# Nanobody mutations against a bacterial DUF1937 protein

The site on this bacterial DUF1937 domain-containing protein is a largely helical surface where greasy and charged side chains sit close together. A binder has to cover leucine, phenylalanine and tryptophan while accommodating the acids and bases between them. The binder here is a nanobody (VHH) of 117 residues. All structures and binding effects below are computed, and none is measured.

Target sequence: MEKGLYYLAMPYQGTEEEKKYRTELSLKAVTEFLRQGIHVFAPLNYVNKIAEELALPSLEKRRGIVLPYLLDFLRVSKGMVVISMDGWENSWGVQQELKFCHEMQIPIYNMKPEQIYDDLAKILSAPLDQKQLNELLE

Starting nanobody: QVQLVESGGGLVQPGGSLRLSCAASRSLDDIFTAGWYRQAPGKERESVASHFIGGYINYADSVKGRFTISRDNAKNTVYLQMNSLKPEDTAVYYCTTQYLDSVKDSWGQGTQVTVSS

The predicted pose of the binder on its target:
Amino acid sequence: MEKGLYYLAMPYQGTEEEKKYRTELSLKAVTEFLRQGIHVFAPLNYVNKIAEELALPSLEKRRGIVLPYLLDFLRVSKGMVVISMDGWENSWGVQQELKFCHEMQIPIYNMKPEQIYDDLAKILSAPLDQKQLNELLE
Amino acid sequence: QVQLVESGGGLVQPGGSLRLSCAASRSLDDIFTAGWYRQAPGKERESVASHFIGGYINYADSVKGRFTISRDNAKNTVYLQMNSLKPEDTAVYYCTTQYLDSVKDSWGQGTQVTVSS
């Protein structure tokens, strides 16, 4: 039985319609993890409104303040779960989170959106191996 | 495009020390990560040390306790202090950086470190 906090990663940036869908999907995933007794932190459901309130003048400055905050959550997490929706491999945010986890030896788990209602503890028993990680970090 | 220039490599006896420097053409204030990789002849390139935004640092197990990554933002320079050097540390050492506005790493041309009697 895996104990502790997990970090839920998925792409965010896109059209307003894509952002809405992804925020709703993240909320559904967090809720189902919670129903199954697994605790996750999901940036999409927490920091996006904080980042808007910061109203920083550039993407770079926004990343410079928000990303260290997210890495603090990730560093204390037992692992990162990535929801592998279409295009997830090319998300800047997900790529940085993958690089951090790889270098800091934090386990990474992959889950497709349709698996949200599966046995989530089973998904968390099979982290990505080194070969899979190398392919993603290209 | 960020330019990275490594220096400080050379020939040193086992047990000795070297300090590698990496001068960056752009301020380190905007960095997501800086790191050192190494590649010995005929071997895969491997991560040696990584310094992430927020102050998180990781070392390869083979160098932990002997190598220290640091940076001086005033000089736009990343350092690798290498102590207790062993023959197996012999490699070309590459500095890398990734900035918060970049999708790819920048790499230096490398500096040779040779540990030999």

Residues are numbered sequentially along each chain, without an antibody numbering scheme. Each trial mutates the best design so far, called the incumbent, and is compared with it.

## Trial 1: F to L at position 52

The binder's F52, in CDR2, rests against the target's K99, F100 and E103. Replacing it with L is predicted to be harmful, so the starting design remains the incumbent.

Leucine still meets target F100 and E103 but no longer reaches K99. Binder S47 loses its hydrogen bond to E103, and binder Y56 and N58 lose contact with target L71 and M104, respectively. The smaller, branched side chain probably fills this space less well than a flat ring.

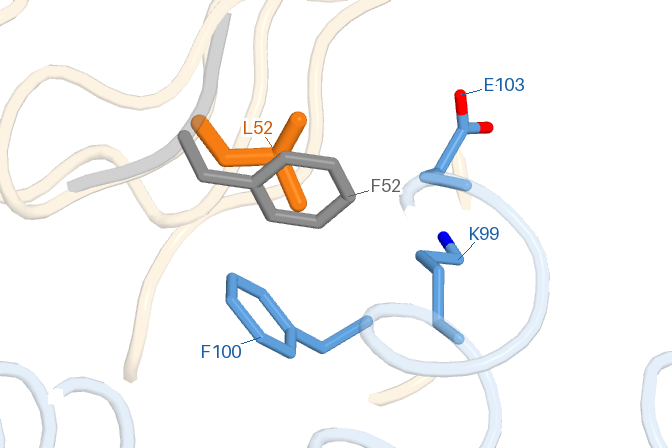
F to L at position 52 beside target K99, F100 and E103, with the old side chain gray, the new one orange and target residues blue. The close-ups each come from a single predicted structure, whose polar contacts are dashed; a bond that most other predictions lack is treated as absent in the text.

## Trial 2: S to H at position 50 and F to V at position 52

In CDR2, binder S50 hydrogen-bonds to target E103, while F52 lies against target K99, F100 and E103. Together the mutations are predicted to be very harmful, and both are dropped.

The model cannot place this binder reliably, so there are no new contacts to interpret. Histidine may crowd E103 and valine may leave a gap, but their effects cannot be separated.

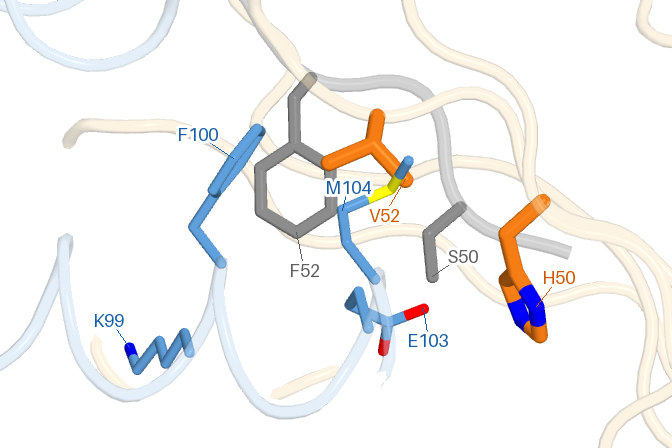
S to H at position 50 and F to V at position 52, with target K99, F100, E103 and M104.

## Trial 3: T to W at position 33 and Y to H at position 56

Binder T33, in CDR1, only grazes target K99. Binder Y56, in CDR2, lies across target L71, R75 and F100 and hydrogen-bonds to D72. The pair is predicted to be helpful, and this design becomes the incumbent.

W33 now leans on target K99 and E103, whose long side chains offer carbon surface to a broad ring. H56 keeps the tyrosine's partners and its hydrogen bond, and fits more closely against D72. Some contacts disappear, including the hydrogen bond from binder Q98 to target K99. Better coverage may explain the gain, though neither mutation can be credited alone.

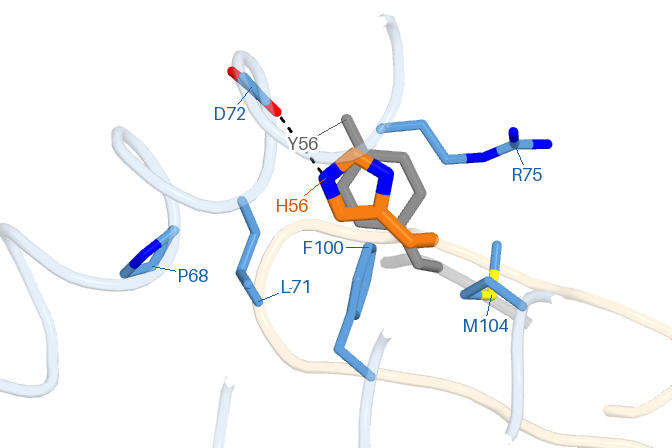
Y to H at position 56, with target P68, L71, D72, R75, F100 and M104.

## Trial 4: L to F at position 100

The binder's L100, in CDR3, touches target W92 and hydrogen-bonds through its backbone to target R63. The prediction for F is strongly harmful, and leucine stays.

The ring contacts target R63, G64 and W92, but the backbone hydrogen bond is gone and binder I53 loses target G64. Phenylalanine may fit only by shifting the loop, so touching more of the target need not mean a better fit.

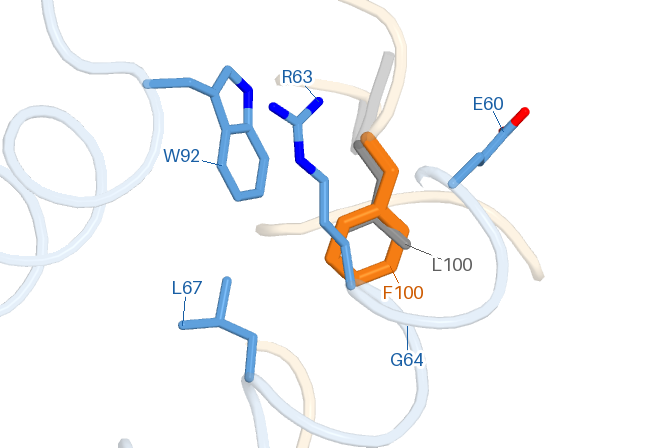
L to F at position 100, with target E60, R63, G64, L67 and W92.

## Trial 5: S to A at position 50

Binder S50 sits against target E103 and hydrogen-bonds to it. Removing the hydroxyl is predicted to be helpful, and A50 joins the incumbent.

Alanine keeps the contact without the hydrogen bond. In the new incumbent, the binder's framework residues Y37 and S47 both hydrogen-bond to E103, so the serine may be dispensable. A small side chain plausibly leaves room for the glutamate, which would also fit the poor result of the pair containing H50.

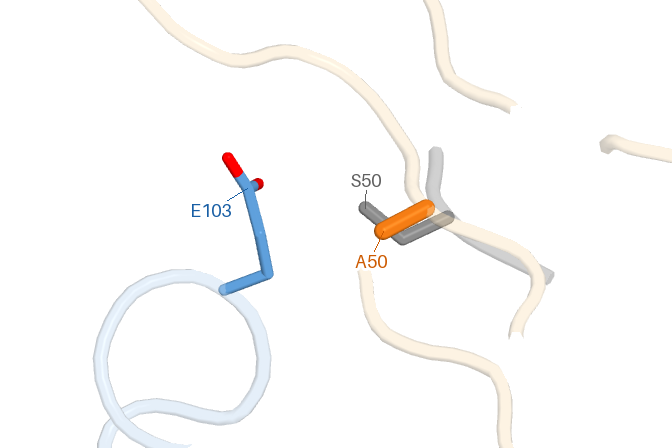
S to A at position 50, with target E103.

## Trial 6: V to T at position 103

The binder's V103, in CDR3, has only a glancing contact with target W92. Threonine is predicted to be harmless but brings no gain, so the incumbent keeps valine.

T103 brushes W92 just as lightly. The two side chains have similar shapes, and exchanging a methyl for a hydroxyl probably matters little with so little contact.

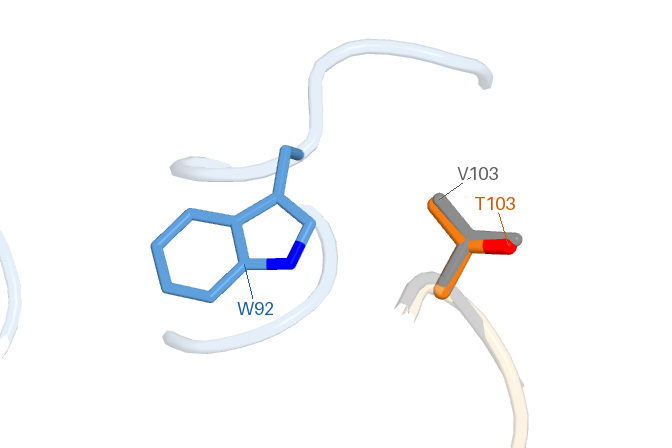
V to T at position 103, with target W92.

## Trial 7: F to Y at position 52

In the incumbent, binder F52 nestles among target K99, F100, E103 and M104. Adding a hydroxyl is predicted to be severely harmful, and the mutation is discarded.

Y52 keeps only F100 and E103. Binder F32 and W33 both lose target K99, and W33 also loses E103. New hydrogen bonds, from binder N58 to E103 and binder Q98 to K99, evidently do not compensate. The space seems closely matched to phenylalanine, with too little room for an extra polar group.

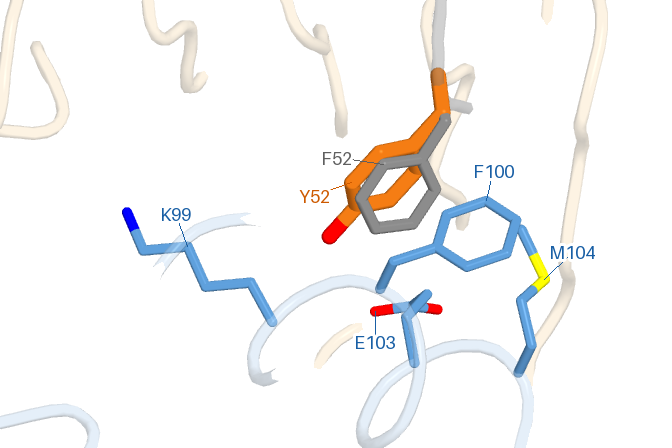
F to Y at position 52, with target K99, F100, E103 and M104.

## Trial 8: F to V at position 52 and V to Y at position 103

Binder F52 contacts target K99, F100, E103 and M104, whereas binder V103 skims target W92. This combination is predicted to be very harmful and is not kept.

V52 reaches only target F100, and binder Y37 loses its hold on target E103. Y103 settles against W92 and hydrogen-bonds to the backbone of target N90. The emptied space at 52 is the likelier cause, given the result with leucine, although tyrosine at 103 is not tested alone.

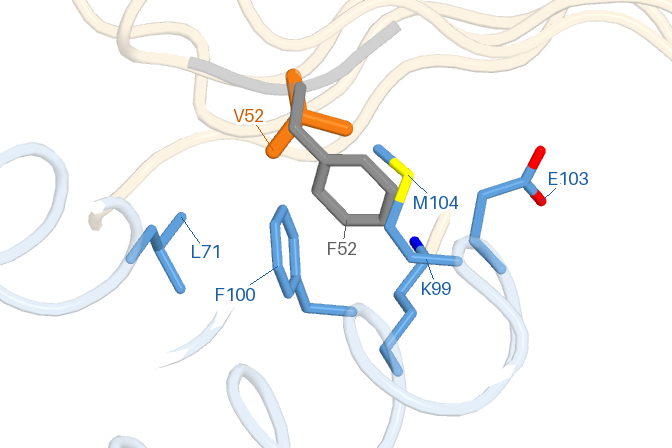
F to V at position 52, with target L71, K99, F100, E103 and M104.

## Trial 9: L to Q at position 100

Binder L100 now lies against target R63, with a backbone hydrogen bond to the same residue. With Q, the predicted effect is strongly harmful, and the incumbent stands.

Glutamine makes only faint contact with target E60, R63, G64 and W92, and the hydrogen bond is lost. Binder I53 and D101 also lose target G64 and E60, respectively. Since both a polar chain and a larger ring fare badly, this spot appears to favor leucine's size and nonpolar character.

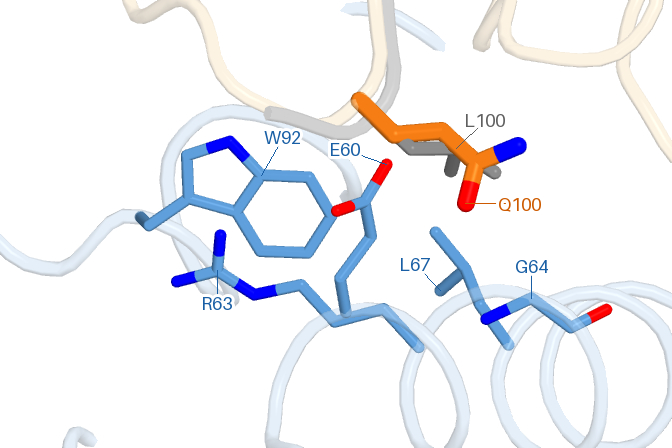
L to Q at position 100, with target E60, R63, G64, L67 and W92.

## Trial 10: F to Y at position 32

Binder F32, in CDR1, touches target L67, Q96 and K99. Here the added hydroxyl is predicted to be harmless, with no clear advantage, and F32 is retained.

Y32 keeps L67 and Q96, trades K99 for target L71, and hydrogen-bonds to the backbone of Q96. Gains and losses may cancel. Having a partner for the hydroxyl could explain why tyrosine is tolerated here and not at 52.

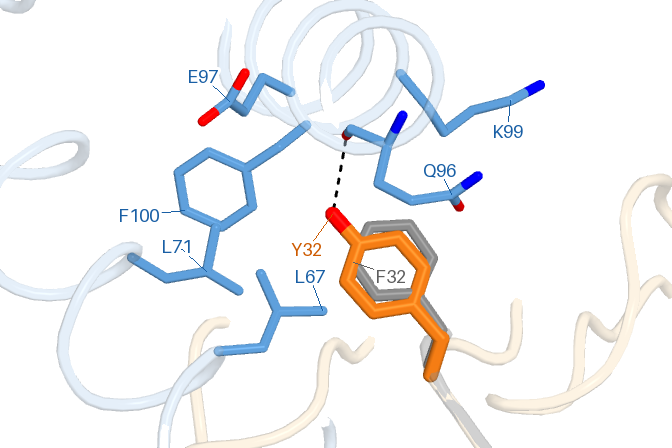
F to Y at position 32, with target L67, L71, Q96, E97, K99 and F100.

## Trial 11: S to H at position 102

Binder S102, in CDR3, hydrogen-bonds to target W92 through its backbone. Histidine is predicted to be neutral and is not carried forward.

H102 makes the same bond and adds nothing. A main-chain interaction can survive a change of side chain, which probably accounts for the indifference.

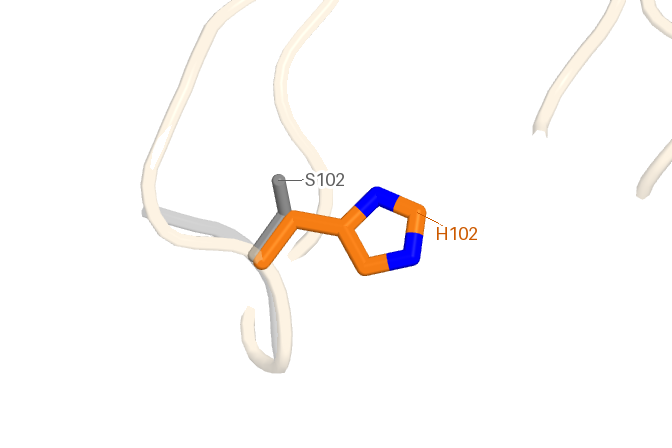
S to H at position 102, with no target residue close enough to be drawn.

## Trial 12: Q to R at position 98

Binder Q98, in CDR3, hydrogen-bonds to target Q96. Arginine is predicted to be helpful and enters the incumbent.

R98 keeps that bond, adds one to the backbone of target Q95, and lies along target K99 despite their like charges. The loop's contacts also shift. Binder L100 leaves target R63 and bonds through its backbone to W92, the backbone of binder S102 bonds to Q96, and binder V103 closes on W92.

Arginine's reach and hydrogen-bond donors probably help seat CDR3 on this helix. Losing the R63 bond and the contact between binder I53 and target G64 is tolerated here, so those losses alone may not explain the results at position 100.

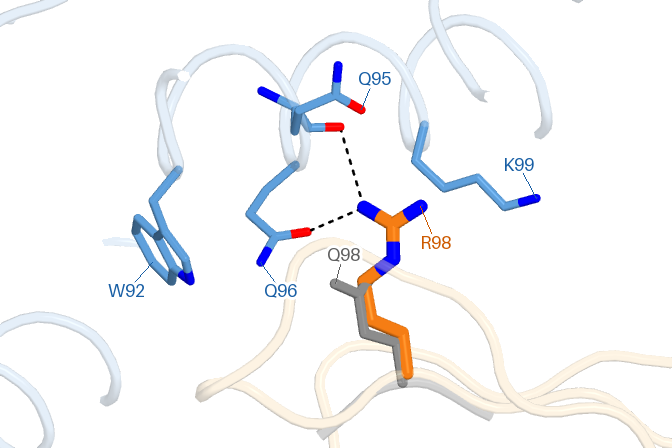
Q to R at position 98, with target W92, Q95, Q96 and K99.

## Trial 13: F to I at position 52 and V to D at position 103

Binder F52 still contacts target K99, F100, E103 and M104, and binder V103 now rests on target W92 and Q95. The two mutations are predicted to be highly harmful together, leaving the incumbent unchanged.

I52 loses K99, and D103 hardly reaches W92. Binder H56 loses close contact with target L71 and D72, and binder R98 loses its bond to Q95, although binder R26 gains a salt bridge to target E60. Removing the ring and putting a charge beside tryptophan could each contribute.

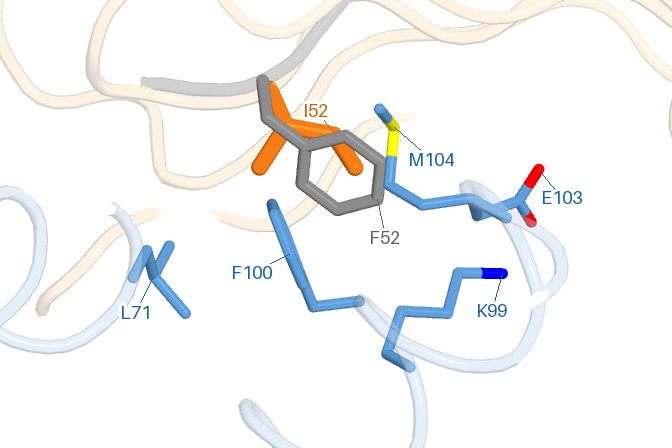
F to I at position 52, with target L71, K99, F100, E103 and M104.

## Trial 14: F to M at position 52 and I to V at position 53

Next to binder F52, with its contacts to target K99, F100, E103 and M104, binder I53 touches target P68. The prediction for this pair is harmful, and neither mutation is adopted.

Methionine preserves all the ring's partners, while V53 only brushes target P68 and L71. Binder H56 exchanges L71 for M104. The cost may come from the shorter side chain at 53, from methionine's flexibility, or from both.

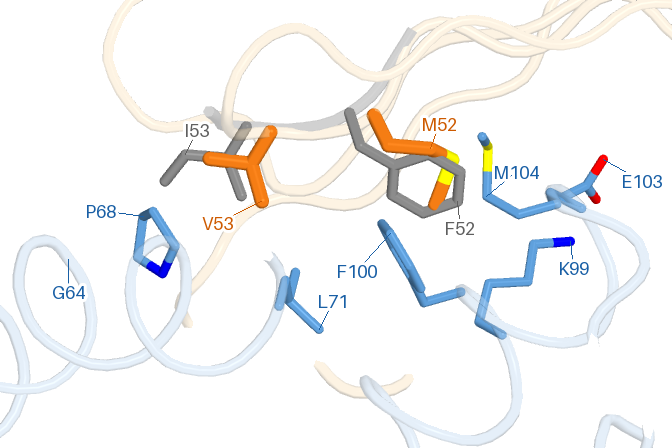
F to M at position 52 and I to V at position 53, with target G64, P68, L71, K99, F100, E103 and M104.

## Trial 15: I to F at position 57

Binder I57, in CDR2, makes marginal contact with target M104. Phenylalanine is predicted to be harmless without improving the design, so I57 stays.

F57 gets no firmer hold on M104, and binder A50 loses contact with target E103 at no evident cost. The added bulk probably lies mostly outside the interface.

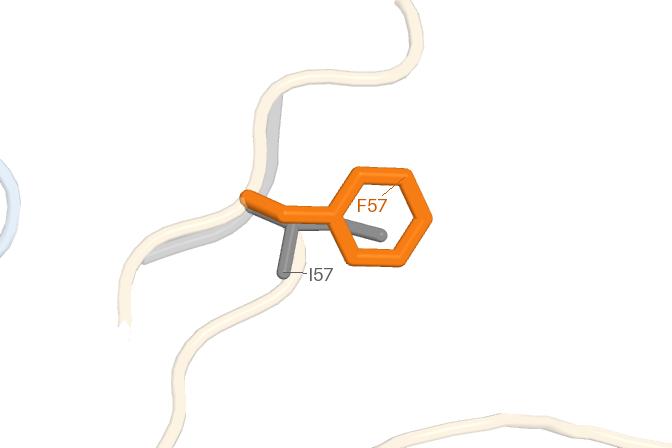
I to F at position 57, with no target residue close enough to be drawn.

## Trial 16: G to Q at position 54

Binder G54, in CDR2, just grazes target P68. Giving it a glutamine side chain is predicted to be harmful, and glycine is kept.

Q54 gains contact with P68, but binder H56 loses target L71. Glycine may permit a loop shape that glutamine strains, though the contacts alone do not establish this.

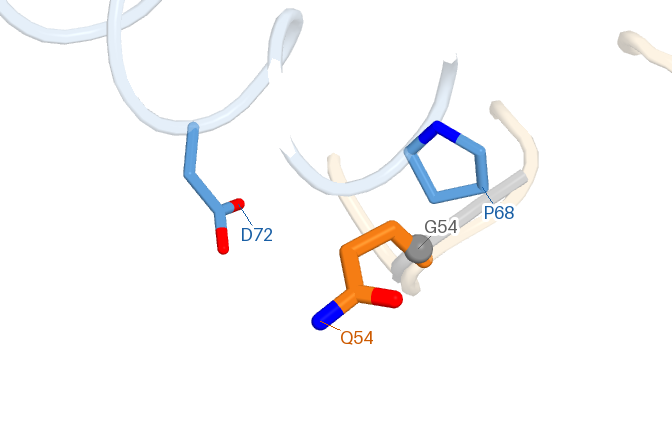
G to Q at position 54, with target P68 and D72.

## The resulting design

The best design is the incumbent from trial 12, carrying T to W at position 33, S to A at position 50, Y to H at position 56 and Q to R at position 98. It is predicted to be far better than the start, and its interface is modelled with confidence.

Final nanobody: QVQLVESGGGLVQPGGSLRLSCAASRSLDDIFWAGWYRQAPGKERESVAAHFIGGHINYADSVKGRFTISRDNAKNTVYLQMNSLKPEDTAVYYCTTRYLDSVKDSWGQGTQVTVSS

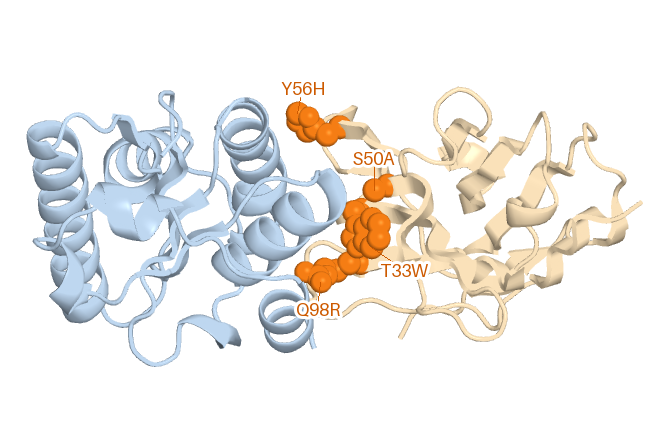
The whole final complex, with the target pale blue, the binder pale orange and the side chains that differ from the start as orange spheres.

## What this target wants from a binder

The predictions favor phenylalanine at binder position 52, set among target K99, F100, E103 and M104. Every design that replaces it fares worse, including those with leucine or tyrosine as the only change. Around it they favor a small alanine at 50, with binder Y37 and S47 supplying hydrogen bonds to E103. They also favor W33 over K99 and E103 together with H56 by target L71, D72 and R75, a pair tested only jointly. Position 32 accepts either phenylalanine or tyrosine.

In CDR3, the predictions favor arginine at 98 to bond with target Q95 and Q96, and leucine at 100 over phenylalanine or glutamine. Binder D105 forms a salt bridge to target K99 but is not varied. The single mutations at binder positions 57, 102 and 103 make little difference.

The predictions argue against reshaping the side chain at 52, replacing G54 with glutamine, or adding bulk and hydrogen bonds at the expense of neighboring contacts.